The target is the endoribonuclease YbeY from an Opitutae bacterium. The site spans an exposed edge strand near its N-terminus, the helix beside it, and a groove lined with aromatic and aliphatic side chains. The binder is a 90-residue minibinder. All structures and outcomes here are computational predictions; nothing has been measured experimentally.

Target sequence: MREPPSKLRLAISNRCDRLSFRDPEVMLFFHALFAAKTTVLHGDLSIVFLDDAEISDLHGRFLKEPIPTDVITFPGDAQEGFAGEICVSAETAWRESEERNIPFSRELCLYLAHGWLHLNGYDDCDEMDRLTMREAETEVLASAEKKGPLPAFSFS

Starting binder: MRRRVVYYIDADSVREEDSERPPSAALSFVREVARLAGLDPSVLERLYEKAGEDEFLAFLEAVLDEMKERLSEEEYEEILETVREMVRVR

Each round mutates the parent sequence, meaning the best design so far. Mutations always refer to binder positions.

## Round 1

Y7A, E77I and R84Y together underperform the parent sequence in silico. Y7, in the binder's first strand, pairs with the backbone of target L10 and lies against I12, D23 and M27. In the fourth helix, E77 forms a salt bridge with target K64, and R84 hydrogen-bonds to the backbone of target F62. The variant has no reliable predicted pose; losing either the ring or the charges could be responsible.

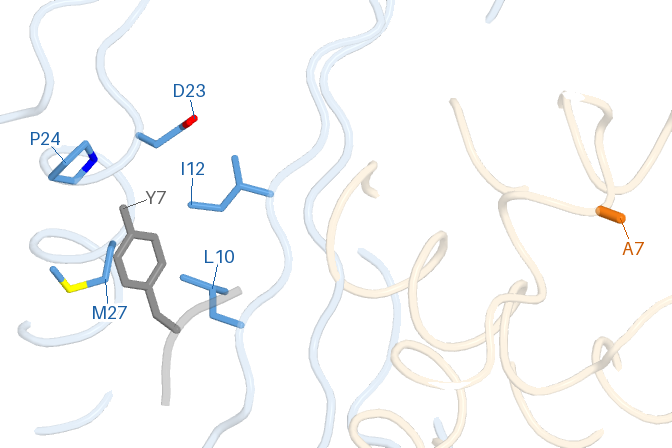
Y7A, overlaid on the earlier pose, near target L10, I12, D23 and M27, with the old side chain gray, the new one orange and target residues blue. The close-ups each come from a single predicted structure, whose polar contacts are dashed; a bond that most other predictions lack is treated as absent in the text.

## Round 2

With R88G and V89A, the design underperforms in silico. In the binder's last strand, R88 pairs with target T73 and forms a salt bridge with D123, while V89 nestles among target H59, L63, T69 and I72. Smaller, less strand-favoring residues probably undermine this anchor, and the binding mode becomes uncertain.

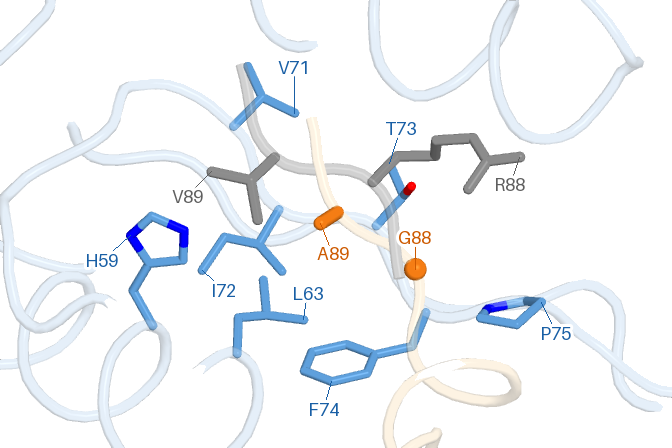
R88G and V89A near target H59, L63, I72 and T73.

## Round 3

The pair S28E and F29V underperforms in silico. In the binder's first helix, S28 touches target F82 and F29 rests on target F62, F74 and P75. Valine may cover that patch poorly, or glutamate may be repelled by target D77 and E80. No dependable pose emerges to distinguish these explanations.

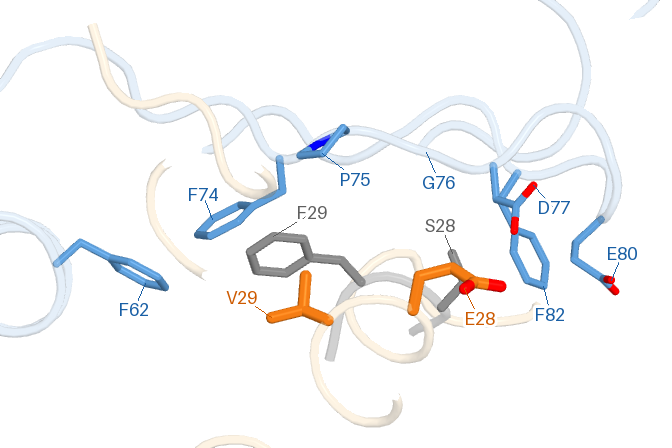
S28E and F29V, overlaid on the earlier pose, near target F62, F74, D77 and F82.

## Round 4

P23F with L27G outperforms in silico and becomes the parent sequence. In this binder loop, proline only grazes target D44, whereas phenylalanine lies across R9, A11, D44, L45 and S46. The backbones of binder P22 and S24 also gain hydrogen bonds to target R9 and D44. Position 27 makes no consistent contact either way, so the ring is the likelier contributor, although glycine may help the loop settle.

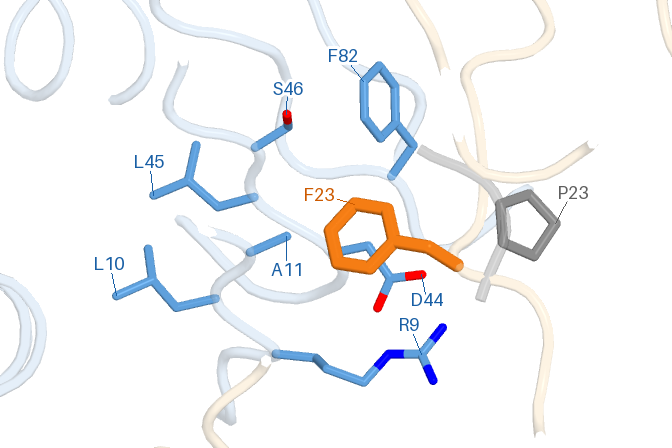
P23F beside target R9, A11, D44, L45 and S46.

## Round 5

Combining V5I and S28A underperforms by a wide margin in silico. Binder V5 pairs with the backbone of target I12 and touches D23, and binder S28 now hydrogen-bonds to target D77. Extra bulk at the strand pairing or loss of the hydroxyl could explain why the variant cannot be placed confidently.

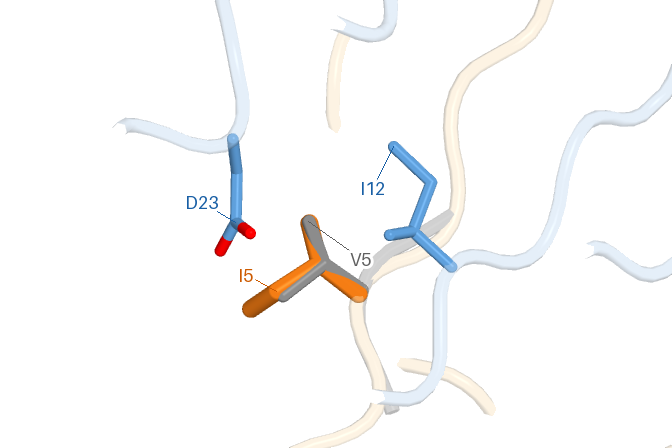
V5I beside target I12 and D23.

## Round 6

V5T and I9L badly underperform in silico. Threonine puts a polar group against target I12 and D23. Leucine shifts the branch point of binder I9, which pairs with target L8 and fits among L10, M27, H31 and F34. The pose is unreliable, suggesting that at least one of these positions is sensitive to small changes.

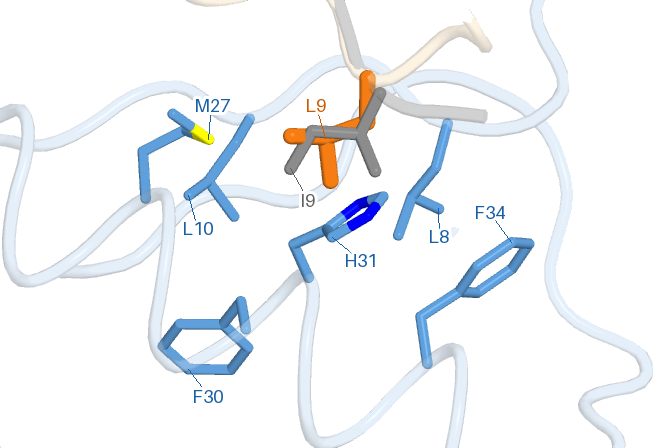
I9L among target L8, L10, M27, F30, H31 and F34.

## Round 7

A variant carrying Y8G, A11Q, F29W and Y76W heavily underperforms in silico. Binder A11 and Y76 are peripheral, but Y8 leans on target R9 and F29 covers target F62, F74 and P75. Glycine could loosen the first strand, or tryptophan could crowd the aromatic patch. With no trustworthy pose, the cause stays open.

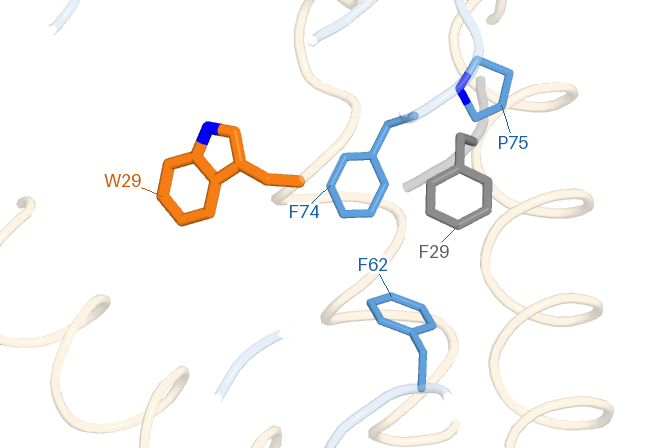
F29W, overlaid on the earlier pose, beside target F62, F74 and P75.

## Round 8

V5I, this time with P22R, greatly underperforms in silico. The backbone of binder P22 hydrogen-bonds to target R9, so arginine there frees the loop and adds charge near a like charge. The complex is again poorly defined. The repeated loss with V5I casts suspicion on enlarging V5 beside target I12, though neither round isolates it.

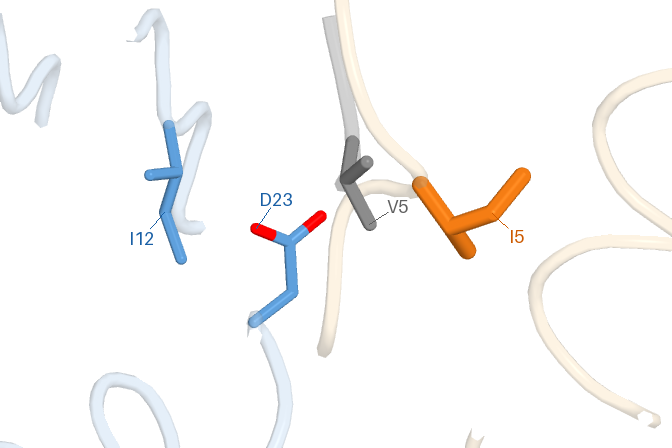
V5I next to target I12 and D23.

## Round 9

A11E and F56S outperform in silico, and both are carried forward. Position 11 still only brushes target H31 and F34. In the binder's third helix, F56 contacts target F74, F82 and E85; serine keeps F82 and hydrogen-bonds to S46 and E85, so a small polar group seems to suit this partly polar spot. Binder S28 also gains hydrogen bonds to target G76, and binder R31 a salt bridge with target D77.

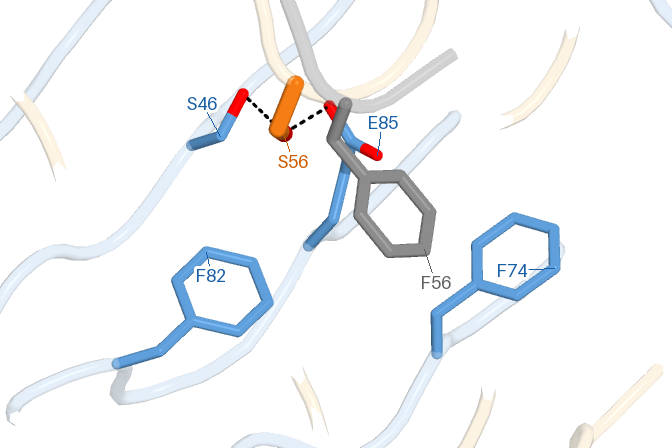
F56S near target S46, F74, F82 and E85.

## Round 10

Reverting with F23P and G27L underperforms in silico. Proline gives up the ring's contacts with target R9, A11 and D44 to S46, and binder P22 and S24 lose their backbone hydrogen bonds. L27 reaches target F82, apparently too little to compensate. This supports keeping F23 and G27 as a pair.

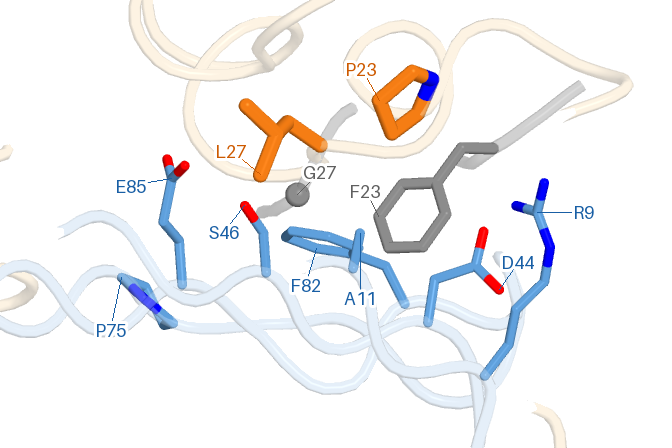
F23P and G27L near target R9, A11, D44, S46 and F82.

## Round 11

The set V14A, L60I, L80I and R84A outperforms in silico and is kept. Binder A14, in the second strand, still contacts target M27 and H31, while helical I60 and I80 still meet target F74 and F62, respectively. A84 gives up arginine's contact with target L63, and binder R90 gains a salt bridge with target E137. These modest shifts single out no one mutation.

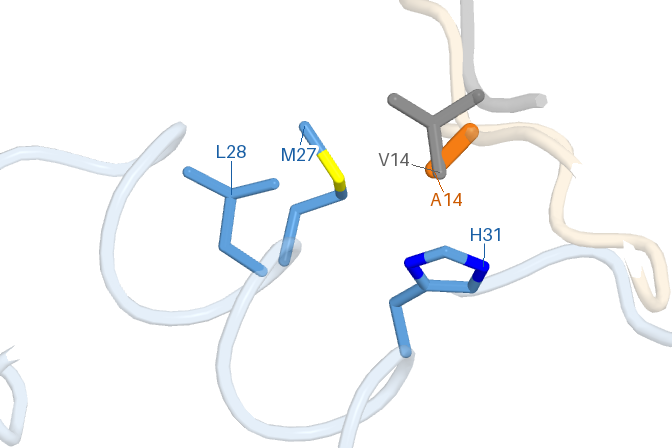
V14A beside target M27, L28 and H31.

## Round 12

P22K with I60T performs about level with the parent sequence in silico and is not kept. K22 retains the hydrogen bond to target R9, which needs only the backbone, and T60 still touches target F74. Both seem tolerated, even though binder R90 loses its salt bridge with target E137. Positive charge at 22 therefore looks an unlikely explanation for round 8.

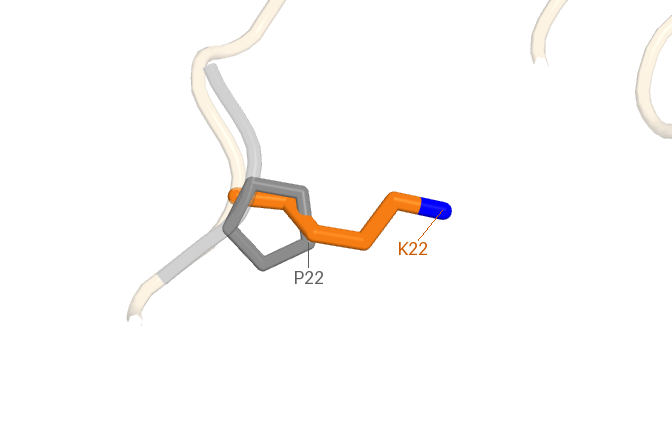
P22K, with no target residue close enough to be drawn.

## Round 13

Y8S and G27N make little difference in silico, so the parent sequence stays. Binder S8 loses the ring's contact with target R9. N27 reaches target F82, while binder S28 loses its backbone pairing with target G76. These changes may offset each other, and neither Y8 nor G27 appears essential.

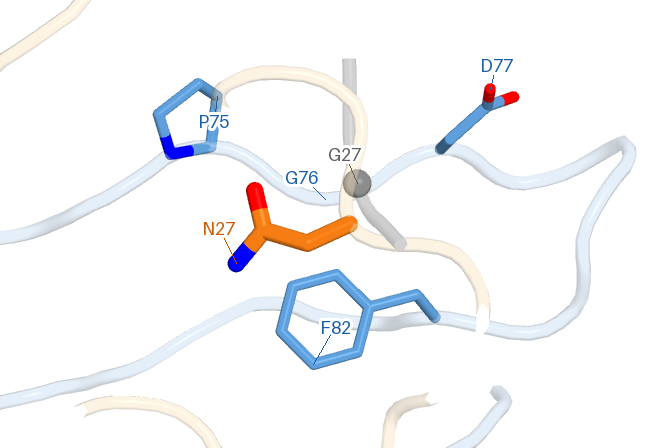
G27N near target P75, G76, D77 and F82.

## Round 14

With V6I and E55S the design outperforms in silico, giving a new parent sequence. Binder I6 touches target R9 as valine does. In the loop before the third helix, S55 gives up glutamate's salt bridge with target R15 and its contact with V48, while binder Y7 gains a hydrogen bond to target D23. Removing an acid near target E85 may help, but the contacts offer no clear explanation.

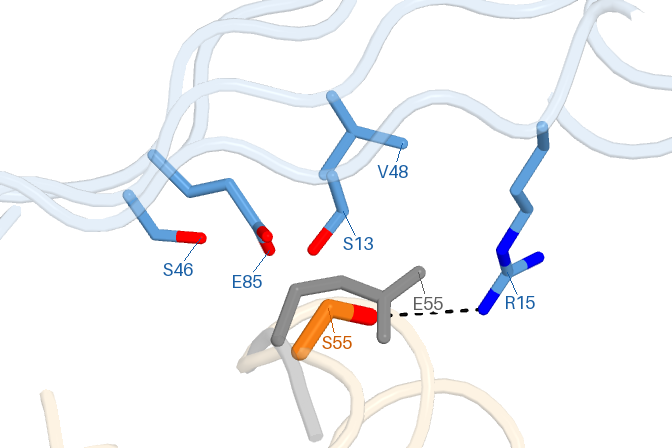
E55S near target S13, R15, S46, V48 and E85.

## Round 15

G27K and S28A underperform severely in silico. Binder K27 hardly reaches target F82. A28 touches target D77 but loses serine's backbone and side-chain hydrogen bonds to G76. Farther away, binder I9 loses contact with target F30 and F34. Every variant replacing S28 has lost ground, which suggests the hydroxyl matters, though it is never changed alone.

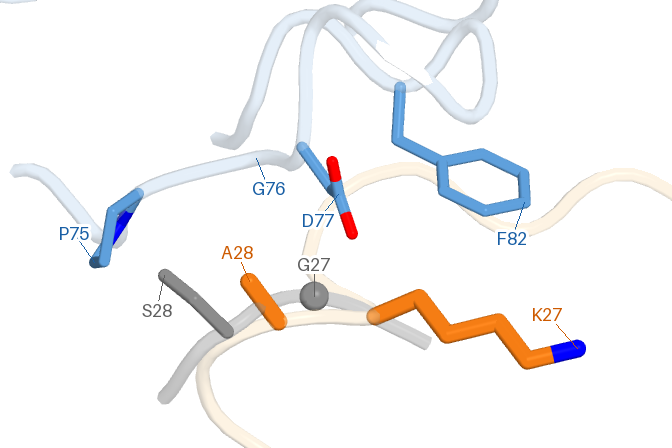
S28A and G27K near target P75, G76, D77 and F82.

## Round 16

The combination of L57V and M86E strongly underperforms in silico. L57, in the binder's third helix, reaches target R15, V48, L50, L58 and C87, and its backbone hydrogen-bonds to E85. The shorter valine keeps only V48 and L58, probably underfilling the pocket. Binder E86 still touches target P75, but places a charge against that nonpolar ring, which may add to the loss.

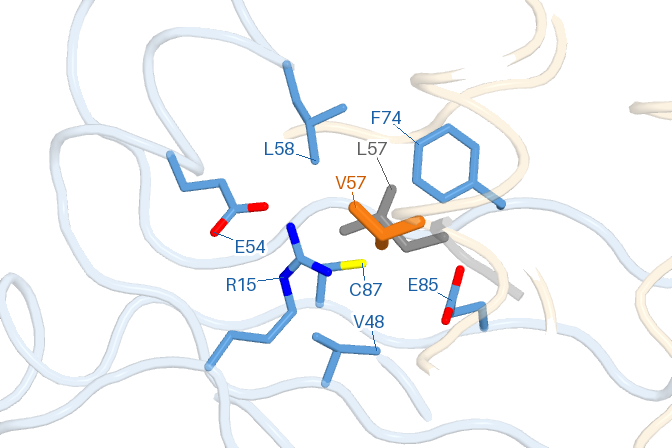
L57V near target R15, V48, L58, E85 and C87.

## Round 17

E16L, F29L and R88Y outperform in silico and are carried forward. Binder L16, like the glutamate, has no consistent target contact. L29 keeps target F62, F74 and P75, so this patch does not require a ring. Y88 loses the salt bridge with target D123, but preserves the strand pairing with T73 and lies against T73 and H118. Packing may matter more than charge here, though the mutations are not tested separately.

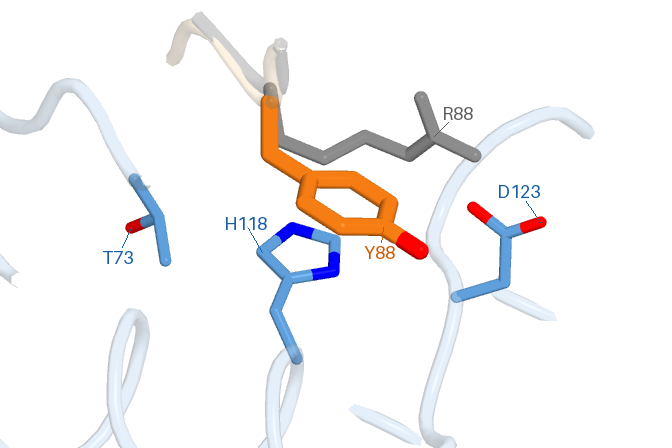
R88Y beside target T73, H118 and D123.

## What the predictions favor

The round 17 design is the overall best. It far outperforms the starting binder in silico and has a confidently predicted interface.

Final binder: MRRRVIYYIDEDSARLEDSERPFSAAGSLVREVARLAGLDPSVLERLYEKAGEDSSLAFIEAVLDEMKERLSEEEYEEIIETVAEMVYVR

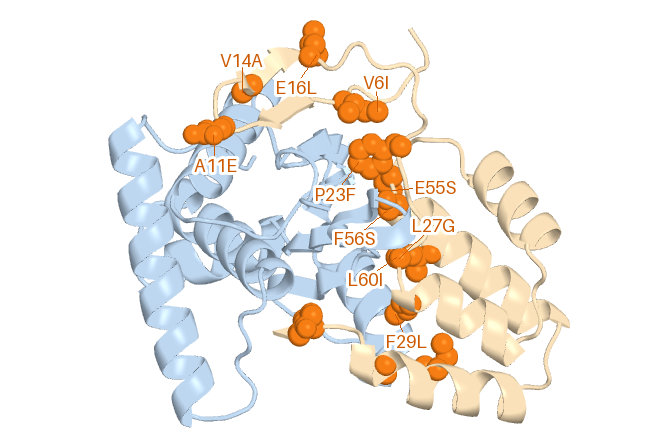
The final complex, with the target pale blue, the binder pale orange and side chains that differ from the start as orange spheres.

The predictions favor backbone pairing at two target strands. Binder Y7 and I9 pair with target L10 and L8 while resting their hydrophobic side chains on the neighboring helix. Binder residues 88 to 90 pair along target D70 to T73, with a large side chain at 88, valine at 89 and arginine at 90 facing target D70 and E137.

Between these anchors, the favored design places an aromatic ring at binder 23 over target R9 and D44 to S46, and leucine at 57 in the pocket around target V48, L50 and L58. Leucine or phenylalanine at 29, supported by I60, I80 and V87, covers target F62 and F74. Small polar side chains suit 28 and 56, next to target G76 and E85, while binder R31, D65 and E77 complement target D77, R61 and K64.

Positions 8, 22, 27 and 60 accept some substitutions. The predictions argue against replacing V5 or S28, altering Y7 or I9, shortening L57, putting valine or tryptophan at 29, and stripping the side chains from 88 and 89. Each of these cautions is an inference from mutations made in combination.